Mutating a minibinder against a MORN repeat protein

One loop aspartate stood out on the target, a MORN repeat variant from Bacillota: a serine, an arginine and a phenylalanine of the starting minibinder all converged on it. The structures and binding outcomes here were all predicted by computer, not measured.

Target: MEIKVLTKEYVLNNGVDFEELWNEYCSDRILDKPENEGGKPFTGLVYELYNNNELNYYCFYKDGFEHGDYVEFYENGNIQSAQYMKYGSIVGKEETWFKSGMLKSVAEYEYGVCLNLKEWNEKGVLIKEKLEPTEDDLKIINSQKDWYKSIGME

Starting binder: MLRFADIDEREAGLSEVEEVRNPNGARLIIYYDRRVGQYLVVGPNSPPRYVTEELLERLVRRFRRR

The two are predicted to dock like this:
């Protein structure tokens, strides 16, 4: 297991519940307090809880967008997914699991676009596969690169 | 900044699936991009993002809150 998963205790002691954060008035950018009270883009660890107070997910934010490890859990505490984010887009490897703990999928992303994927059912049988990016994938990745560069979010 | 024009909706393969508004009247526009088989989220003052369905659901829920 290459991903270091934070404990619920650590997340609750070091993170901020998303309920305490705010959107910018005209975007989905996250602030540390209401914009009209001088709120600034949030940087830090964020989490949400299920209604039963179990950890739903945690994610690191930078300047109001997801940036860093993003880990999701089932209500029983088992890991559901693990991925790395840059400015709200998945980058690199993503792994997902069934509630039972069996591996469900492994994928790789660039600018949120899937480059490759393997998906298994709960019996461990491969049911879906993408071996390499298509020409359309590569065109869109290049457009996203240009867009992110133009707004300084490389 | 409100940059809906920064996404060329005339490109083949984009179908608008949903428009989500927050309490202040701002909009997120969600497309399904047939070219890559993924959802694309476009909103003001944020980068356009290709997202998984699970991430999309969470993002929409948060945006509607405040």
């Amino acid at each position: 297991m290459e991903i270091k998963v934070l404990t619920k205790e650590y997340v609750l002691n070091n993170g901020v519940d998303f309920e305490e954060l705010w959107n910018e008035y005209c975007s989905d950018r996250i602030l540390d307090k209401p914009e009209n009270e001088g709120g600034k883009p949030f940087t830090g660890l964020v989490y949400e809880l299920y209604n039963n107070n179990e950890l739903n997910y945690y994610c690191f934010y930078k300047d109001g967008f997801e940036h860093g490890d993003y880990v999701e859990f089932y209500e029983n505490g088992n890991i559901q997914s693990a991925q790395y984010m840059k400015y709200g887009s998945i980058v690199g490897k993503e792994e997902t699991w069934f509630k039972s703990g069996m591996l469900k999928s492994v994928a790789e992303y660039e600018y949120g676009v899937c480059l490759n994927l393997k998906e298994w059912n709960e019996k461990g049988v491969l049911i879906k596969e993408k071996l390499e990016p298509t020409e359309d994938d590569l065109k869109i990745i290049n457009s996203q690169k240009d867009w992110y560069k133009s707004i300084g979010m490389e | 900044m409100l940059r809906f024009a920064d996404i060329d909706e005339r490109e083949a393969g984009l179908s608008e699936v949903e428009e989500v508004r927050n309490p202040n009247g701002a909009r997120l526009i969600i497309y399904y991009d047939r070219r890559v088989g993924q959802y694309l989220v476009v909103g003001p003052n944020s980068p356009p993002r290709y997202v998984t369905e699970e991430l999309l659901e969470r993002l929409v829920r948060r945006f509607r809150r405040r």

That aspartate was target Asp28. The binder's loop from Ser46 to Tyr50 ran between it and a target helix, while the binder's own helix faced glutamates and aromatic rings.

In trial 1, changing binder leucine 2 to arginine, aspartate 6 to alanine, asparagine 24 to aspartate and leucine 59 to arginine had little effect on predicted binding. From the helix, Arg59 gained a salt bridge to target Glu66 and a hydrogen bond to target Gly88, but binder Pro48 lost one to target Tyr148, perhaps offsetting them. The starting design stayed.

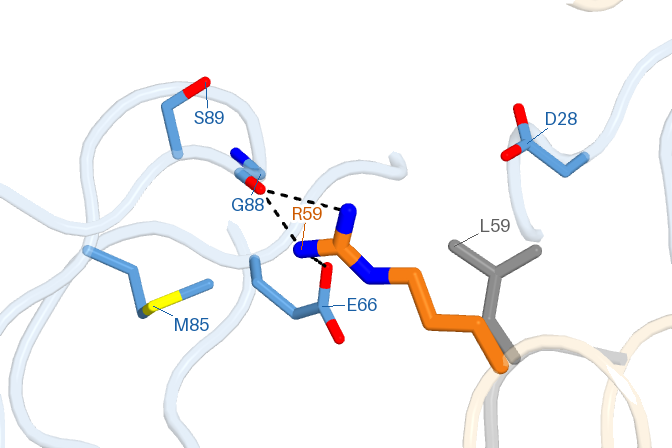
Leucine 59 to arginine, with the old side chain gray, the new one orange, and target residues including Asp28, Glu66 and Gly88 blue. Here and below, any dashes link polar atoms that lie close in one sampled model; the description keeps to bonds found in a majority of the models.

Trial 2 combined aspartate 33 to isoleucine, serine 46 to tryptophan, proline 47 to isoleucine and phenylalanine 63 to arginine, giving a far worse predicted binder than the start. No reliable complex emerged. Ser46 and Pro47 had rested against target Phe65, so added bulk may have disrupted that binder loop.

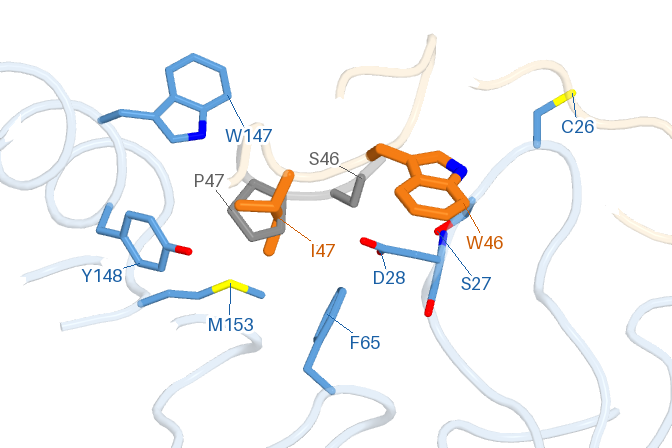
Proline 47 to isoleucine and serine 46 to tryptophan, near target Asp28, Phe65 and Tyr148.

With leucine 28 to alanine, aspartate 33 to asparagine, arginine 35 to isoleucine and arginine 58 to leucine in trial 3, the binder was predicted to hold less tightly. On the helix, Leu58 lay against target Tyr57 and Tyr70 but lacked arginine's salt bridge to target Glu72. Loop position 35 also lost target Ile140, so the cost may have been shared.

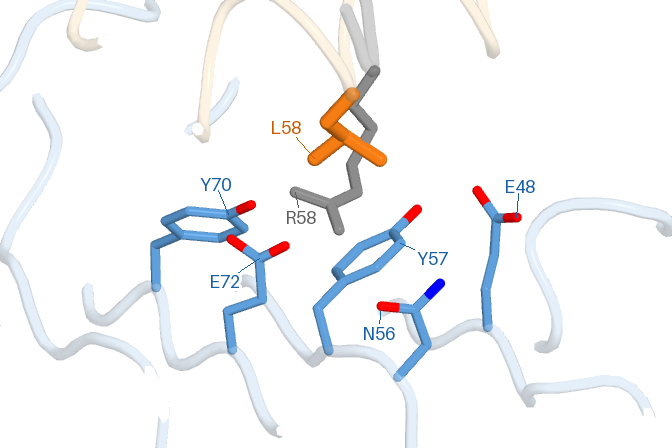
Arginine 58 to leucine, near target Tyr57, Tyr70 and Glu72.

In trial 4, asparagine 24 to phenylalanine, aspartate 33 to phenylalanine, arginine 49 to tyrosine and arginine 62 to tyrosine greatly diminished computed binding. The binder could not be placed with confidence. Its Arg49 and Arg62 had paired with target Asp28 and Glu66, salt bridges that uncharged tyrosines could not replace.

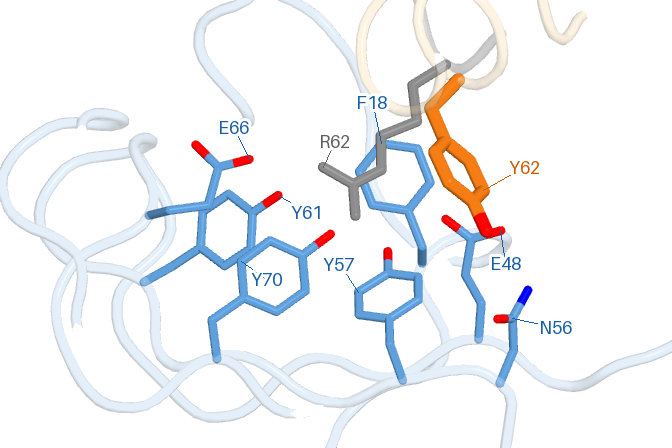
Arginine 62 to tyrosine, overlaid on the earlier pose, near target Phe18, Tyr61 and Glu66.

When trial 5 changed leucine 2 to isoleucine, predicted binding stayed about the same. This loop position, previously without a lasting partner, now touched target Trp147, but the mutation was not kept.

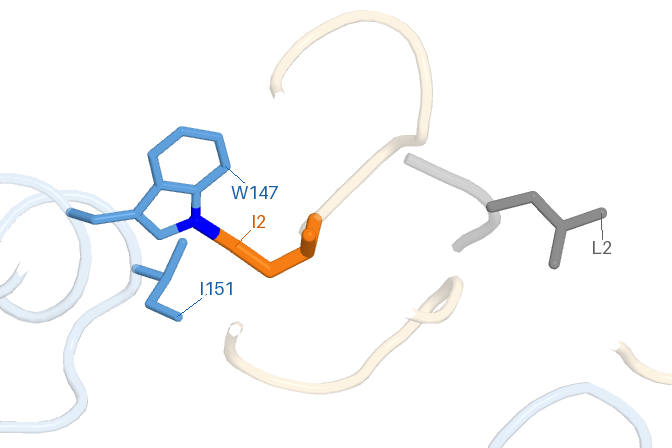
Leucine 2 to isoleucine, with the old binder overlaid on the new pose, near target Trp147 and Ile151.

In trial 6, arginine 49 to histidine, leucine 59 to glycine, arginine 62 to lysine and phenylalanine 63 to leucine weakened predicted binding. Lys62 preserved the salt bridge to target Glu66, but His49 lost the one to target Asp28, and Leu63 gave up the ring's packing against target Ser27 and Asp28. Glycine may also have loosened the helix.

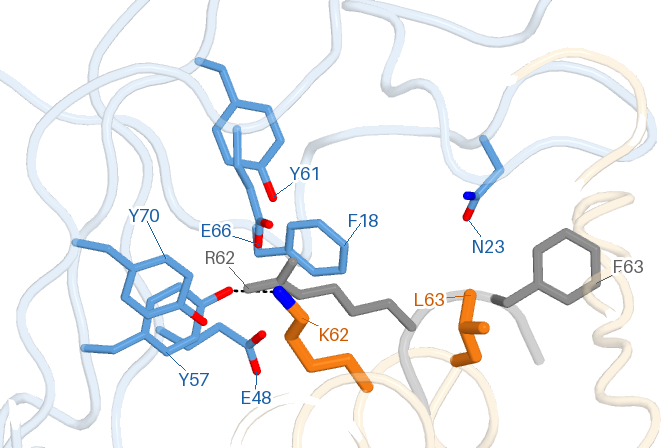
Arginine 62 to lysine and phenylalanine 63 to leucine, near target Phe18, Asn23 and Glu66.

The arginine 65 to tyrosine variant of trial 7 was a worse predicted binder than the start. This helix position lost its salt bridge to target Glu19, and the ring found no stable partner. Binder Arg66 took over that glutamate but left target Trp22, apparently a poor exchange.

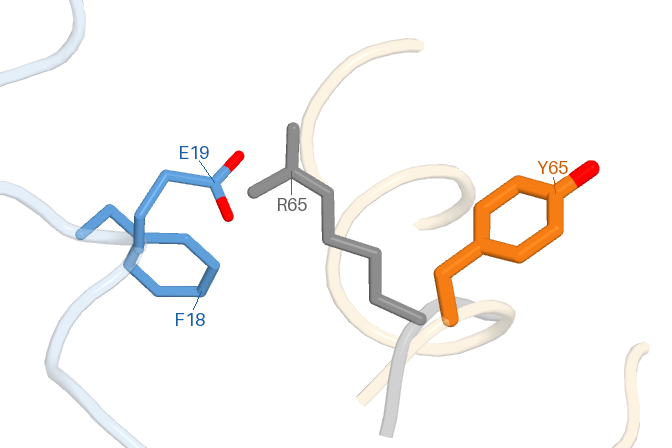
Arginine 65 to tyrosine, near target Phe18 and Glu19.

With arginine 49 to glutamate in trial 8, the binder was predicted to hold far less tightly, and its placement became uncertain. The loop arginine had paired with target Asp28 and leaned on target Gly88. Reversing its charge probably turned attraction into repulsion.

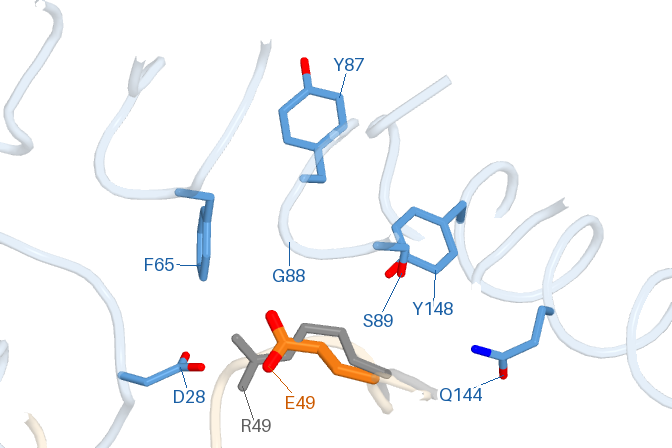
Arginine 49 to glutamate, near target Asp28, Phe65 and Gly88.

In trial 9, leucine 55 to glutamine boosted computed binding. The helix leucine had only grazed target Tyr70, Met85 and Gly88. Glutamine hydrogen-bonded to the target backbone at Gly88 and packed against target Ile90, suggesting that an amide suited this partly polar spot. This became the best design so far, and Gln55 was carried forward.

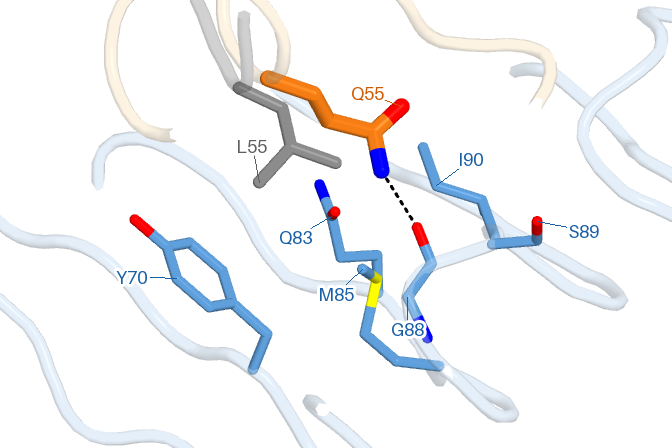
Leucine 55 to glutamine, near target Tyr70, Gly88 and Ile90.

When trial 10 changed glycine 43 to serine, predicted binding stayed level with the Gln55 design. The loop serine added a hydrogen bond to the backbone of target Asp28, where glycine had made none. That brought no clear benefit, and glycine stayed.

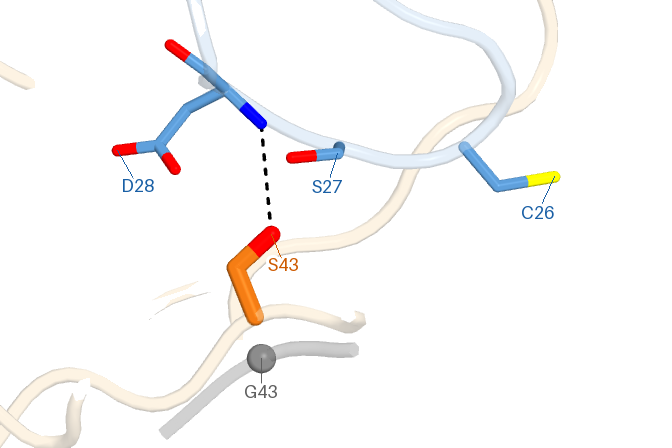
Glycine 43 to serine, near target Cys26, Ser27 and Asp28.

In trial 11, arginine 66 to lysine had essentially no effect on predicted binding and was set aside. Lysine lost the hydrogen bonds to the target backbone at Glu19 and Leu21, along with the contact with target Trp22. These interactions at the binder's tip presumably contributed little.

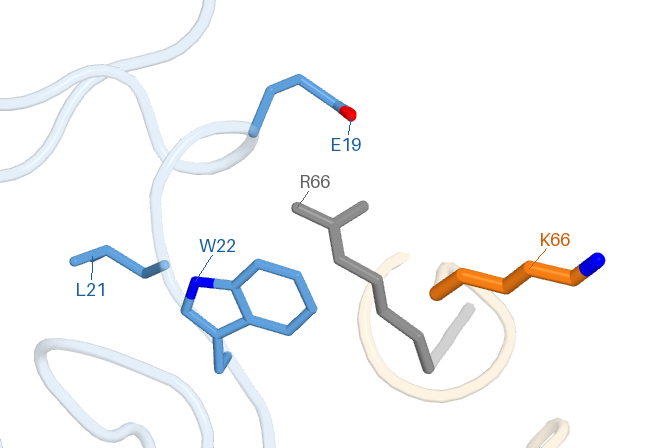
Arginine 66 to lysine, near target Glu19, Leu21 and Trp22.

The phenylalanine 4 to tyrosine variant of trial 12 was predicted to bind about as well as the best design so far. Neither ring engaged the target consistently from this loop, and phenylalanine stayed.

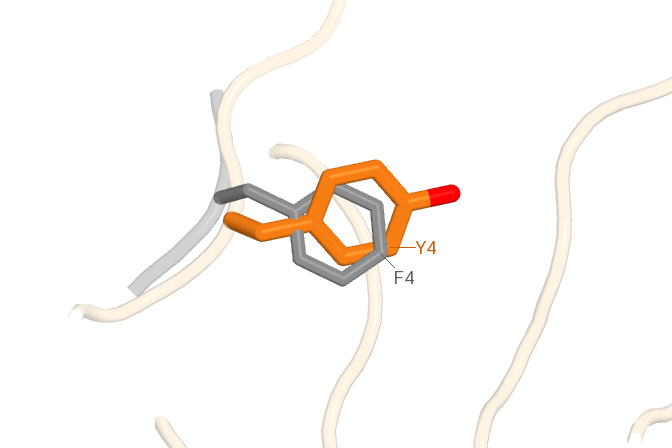
Phenylalanine 4 to tyrosine, with no target residue near enough to draw.

With methionine 1 to glutamate in trial 13, the binder was expected to hold about as tightly. Neither residue made lasting contact from the chain's end, and the mutation was dropped.

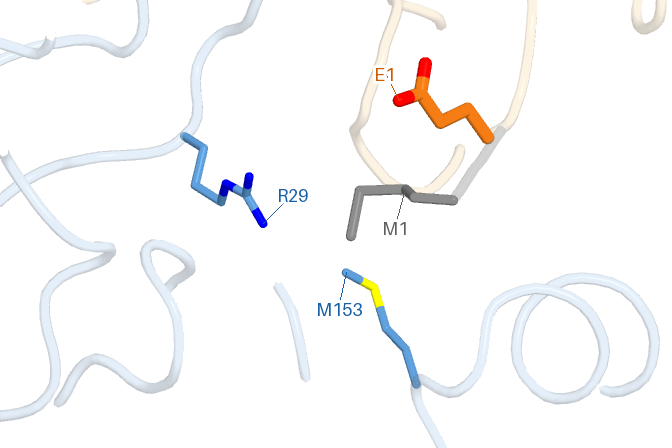
Methionine 1 to glutamate, with target Arg29 and Met153.

In trial 14, asparagine 24 to aspartate, arginine 35 to alanine, arginine 58 to asparagine and phenylalanine 63 to leucine diminished computed binding. Asn58 still hydrogen-bonded to target Tyr70, but Ala35 lost target Ile140, and Leu63 again left target Ser27 and Asp28. Binder Glu54 also came close to the like-charged target Glu72. No single cause could be separated out.

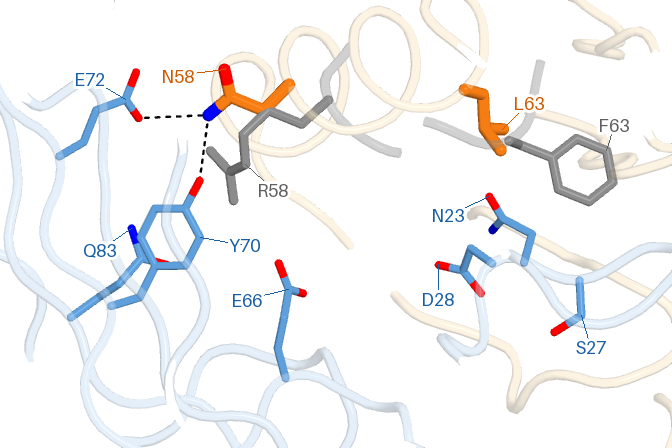
Arginine 58 to asparagine and phenylalanine 63 to leucine, near target Ser27, Asp28, Tyr70 and Glu72.

When trial 15 introduced proline 48 to asparagine, arginine 49 to asparagine, tyrosine 50 to leucine and phenylalanine 63 to asparagine, predicted binding fell sharply, leaving no trustworthy complex. Binder Pro48 had packed against target Trp147, and binder Tyr50 against target Val113, Ile140 and Gln144. Altering both while removing Arg49's charge probably unseated the loop.

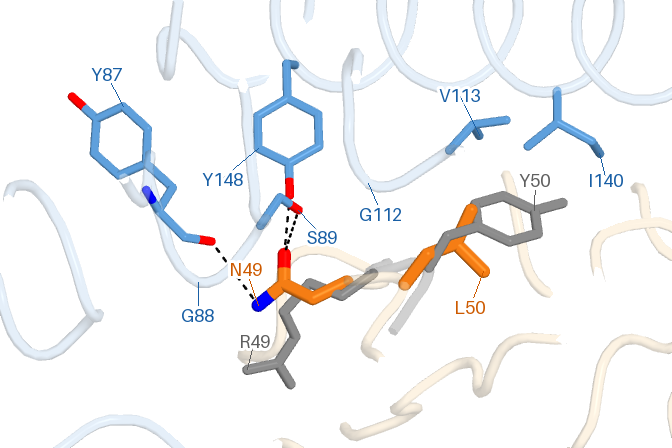
Arginine 49 to asparagine and tyrosine 50 to leucine, near target Gly88, Val113 and Ile140.

In trial 16, alanine 5 to isoleucine, aspartate 6 to leucine, glutamine 38 to histidine and arginine 62 to methionine greatly weakened predicted binding. Met62 kept touching target Phe18 but lost salt bridges to target Glu48 and Glu66 and hydrogen bonds to target Tyr57 and Tyr61. On the third strand, His38 lost glutamine's hydrogen bonds to the target backbone at Gly112 and Cys114.

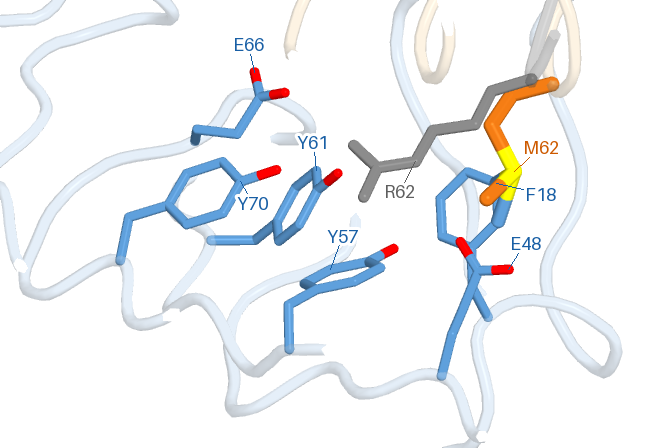
Arginine 62 to methionine, near target Phe18, Glu48 and Glu66.

The asparagine 22 to tyrosine variant of trial 17 was a worse predicted binder than the best design so far. This first-strand position traded a hydrogen bond to the backbone of target Tyr25 for contacts with target Cys26 and Ser27. The ring may have crowded its neighbours, since binder Ser46 lost its bond to target Asp28 and binder Phe63 left target Ser27.

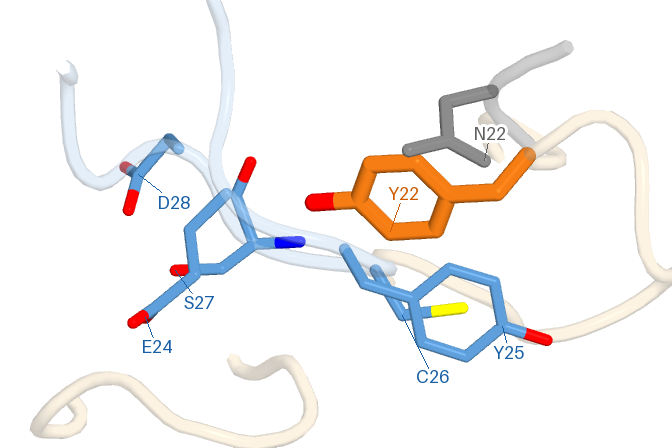
Asparagine 22 to tyrosine, near target Tyr25, Cys26 and Ser27.

With arginine 62 to valine in trial 18, the binder was predicted to hold less tightly. Like methionine, valine retained only target Phe18. This lone mutation suggested that packing could not substitute for arginine's reach, charge and hydrogen bonds.

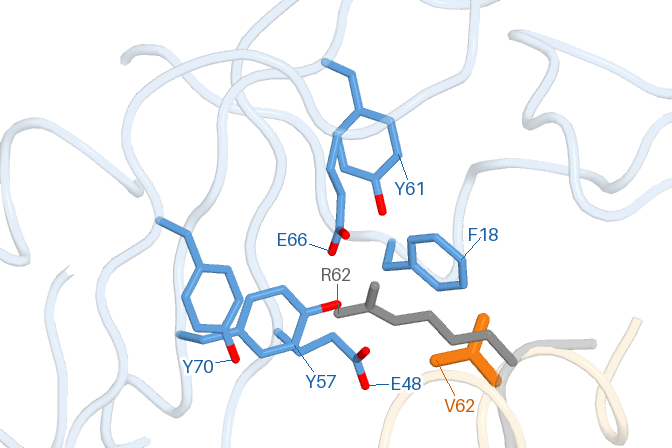
Arginine 62 to valine, near target Phe18, Glu48 and Glu66.

In trial 19, alanine 26 to serine, glycine 43 to serine, valine 51 to lysine and glutamate 54 to arginine boosted computed binding, and all were kept. From previously idle positions, Lys51 in the loop and Arg54 on the helix formed salt bridges to target Glu66 and Glu72. Ser26 on the second strand turned packing against target Cys26 into a hydrogen bond to its backbone, and Ser43 bonded to target Asp28. Better charge matching was plausible, but no mutation could be singled out, and Ser43 alone had been neutral.

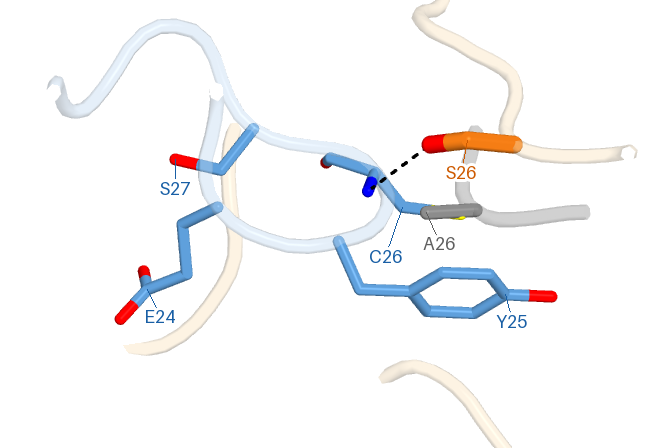
Alanine 26 to serine, near target Tyr25, Cys26 and Ser27.

The best design overall carried these four mutations plus Gln55: MLRFADIDEREAGLSEVEEVRNPNGSRLIIYYDRRVGQYLVVSPNSPPRYKTERQLERLVRRFRRR

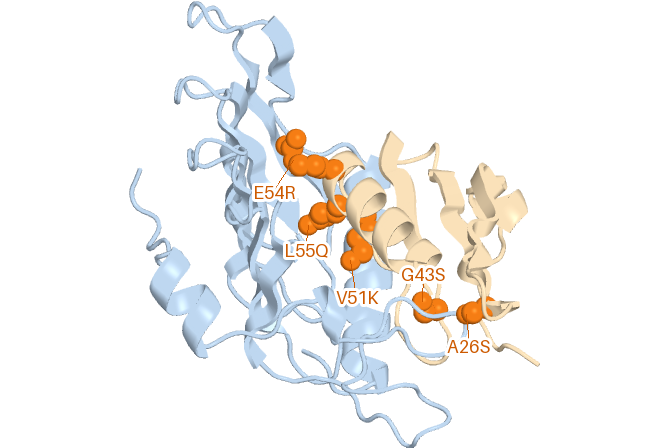
The final complex, with the target pale blue, the binder pale orange and side chains differing from the start as orange spheres.

The predictions favored long, positive side chains facing this target's acids. The clearest cases were binder Arg49 against target Asp28, Arg62 among the target's glutamates and tyrosines, and Arg65 further along the binder helix. Binder Lys51, Arg54 and Arg58 fitted that pattern, though only in combined mutations. At binder position 55 they favored glutamine over leucine, although its partners had shifted to target Tyr70 and Gln83 in the final complex.

The favored design also kept binder Pro47, Pro48 and Tyr50 packing against the target helix, with the amide of binder Gln38 and small hydroxyls at 26 and 43 offering hydrogen bonds to the target backbone. The predictions argued against an acid at binder position 49, hydrophobic replacements at 62, and tyrosine at 22 or 65. Every variant lacking binder Phe63 also fared worse, though it was never changed alone. Mutations near the binder's amino terminus offered little, and an extra contact did not by itself ensure better predicted binding.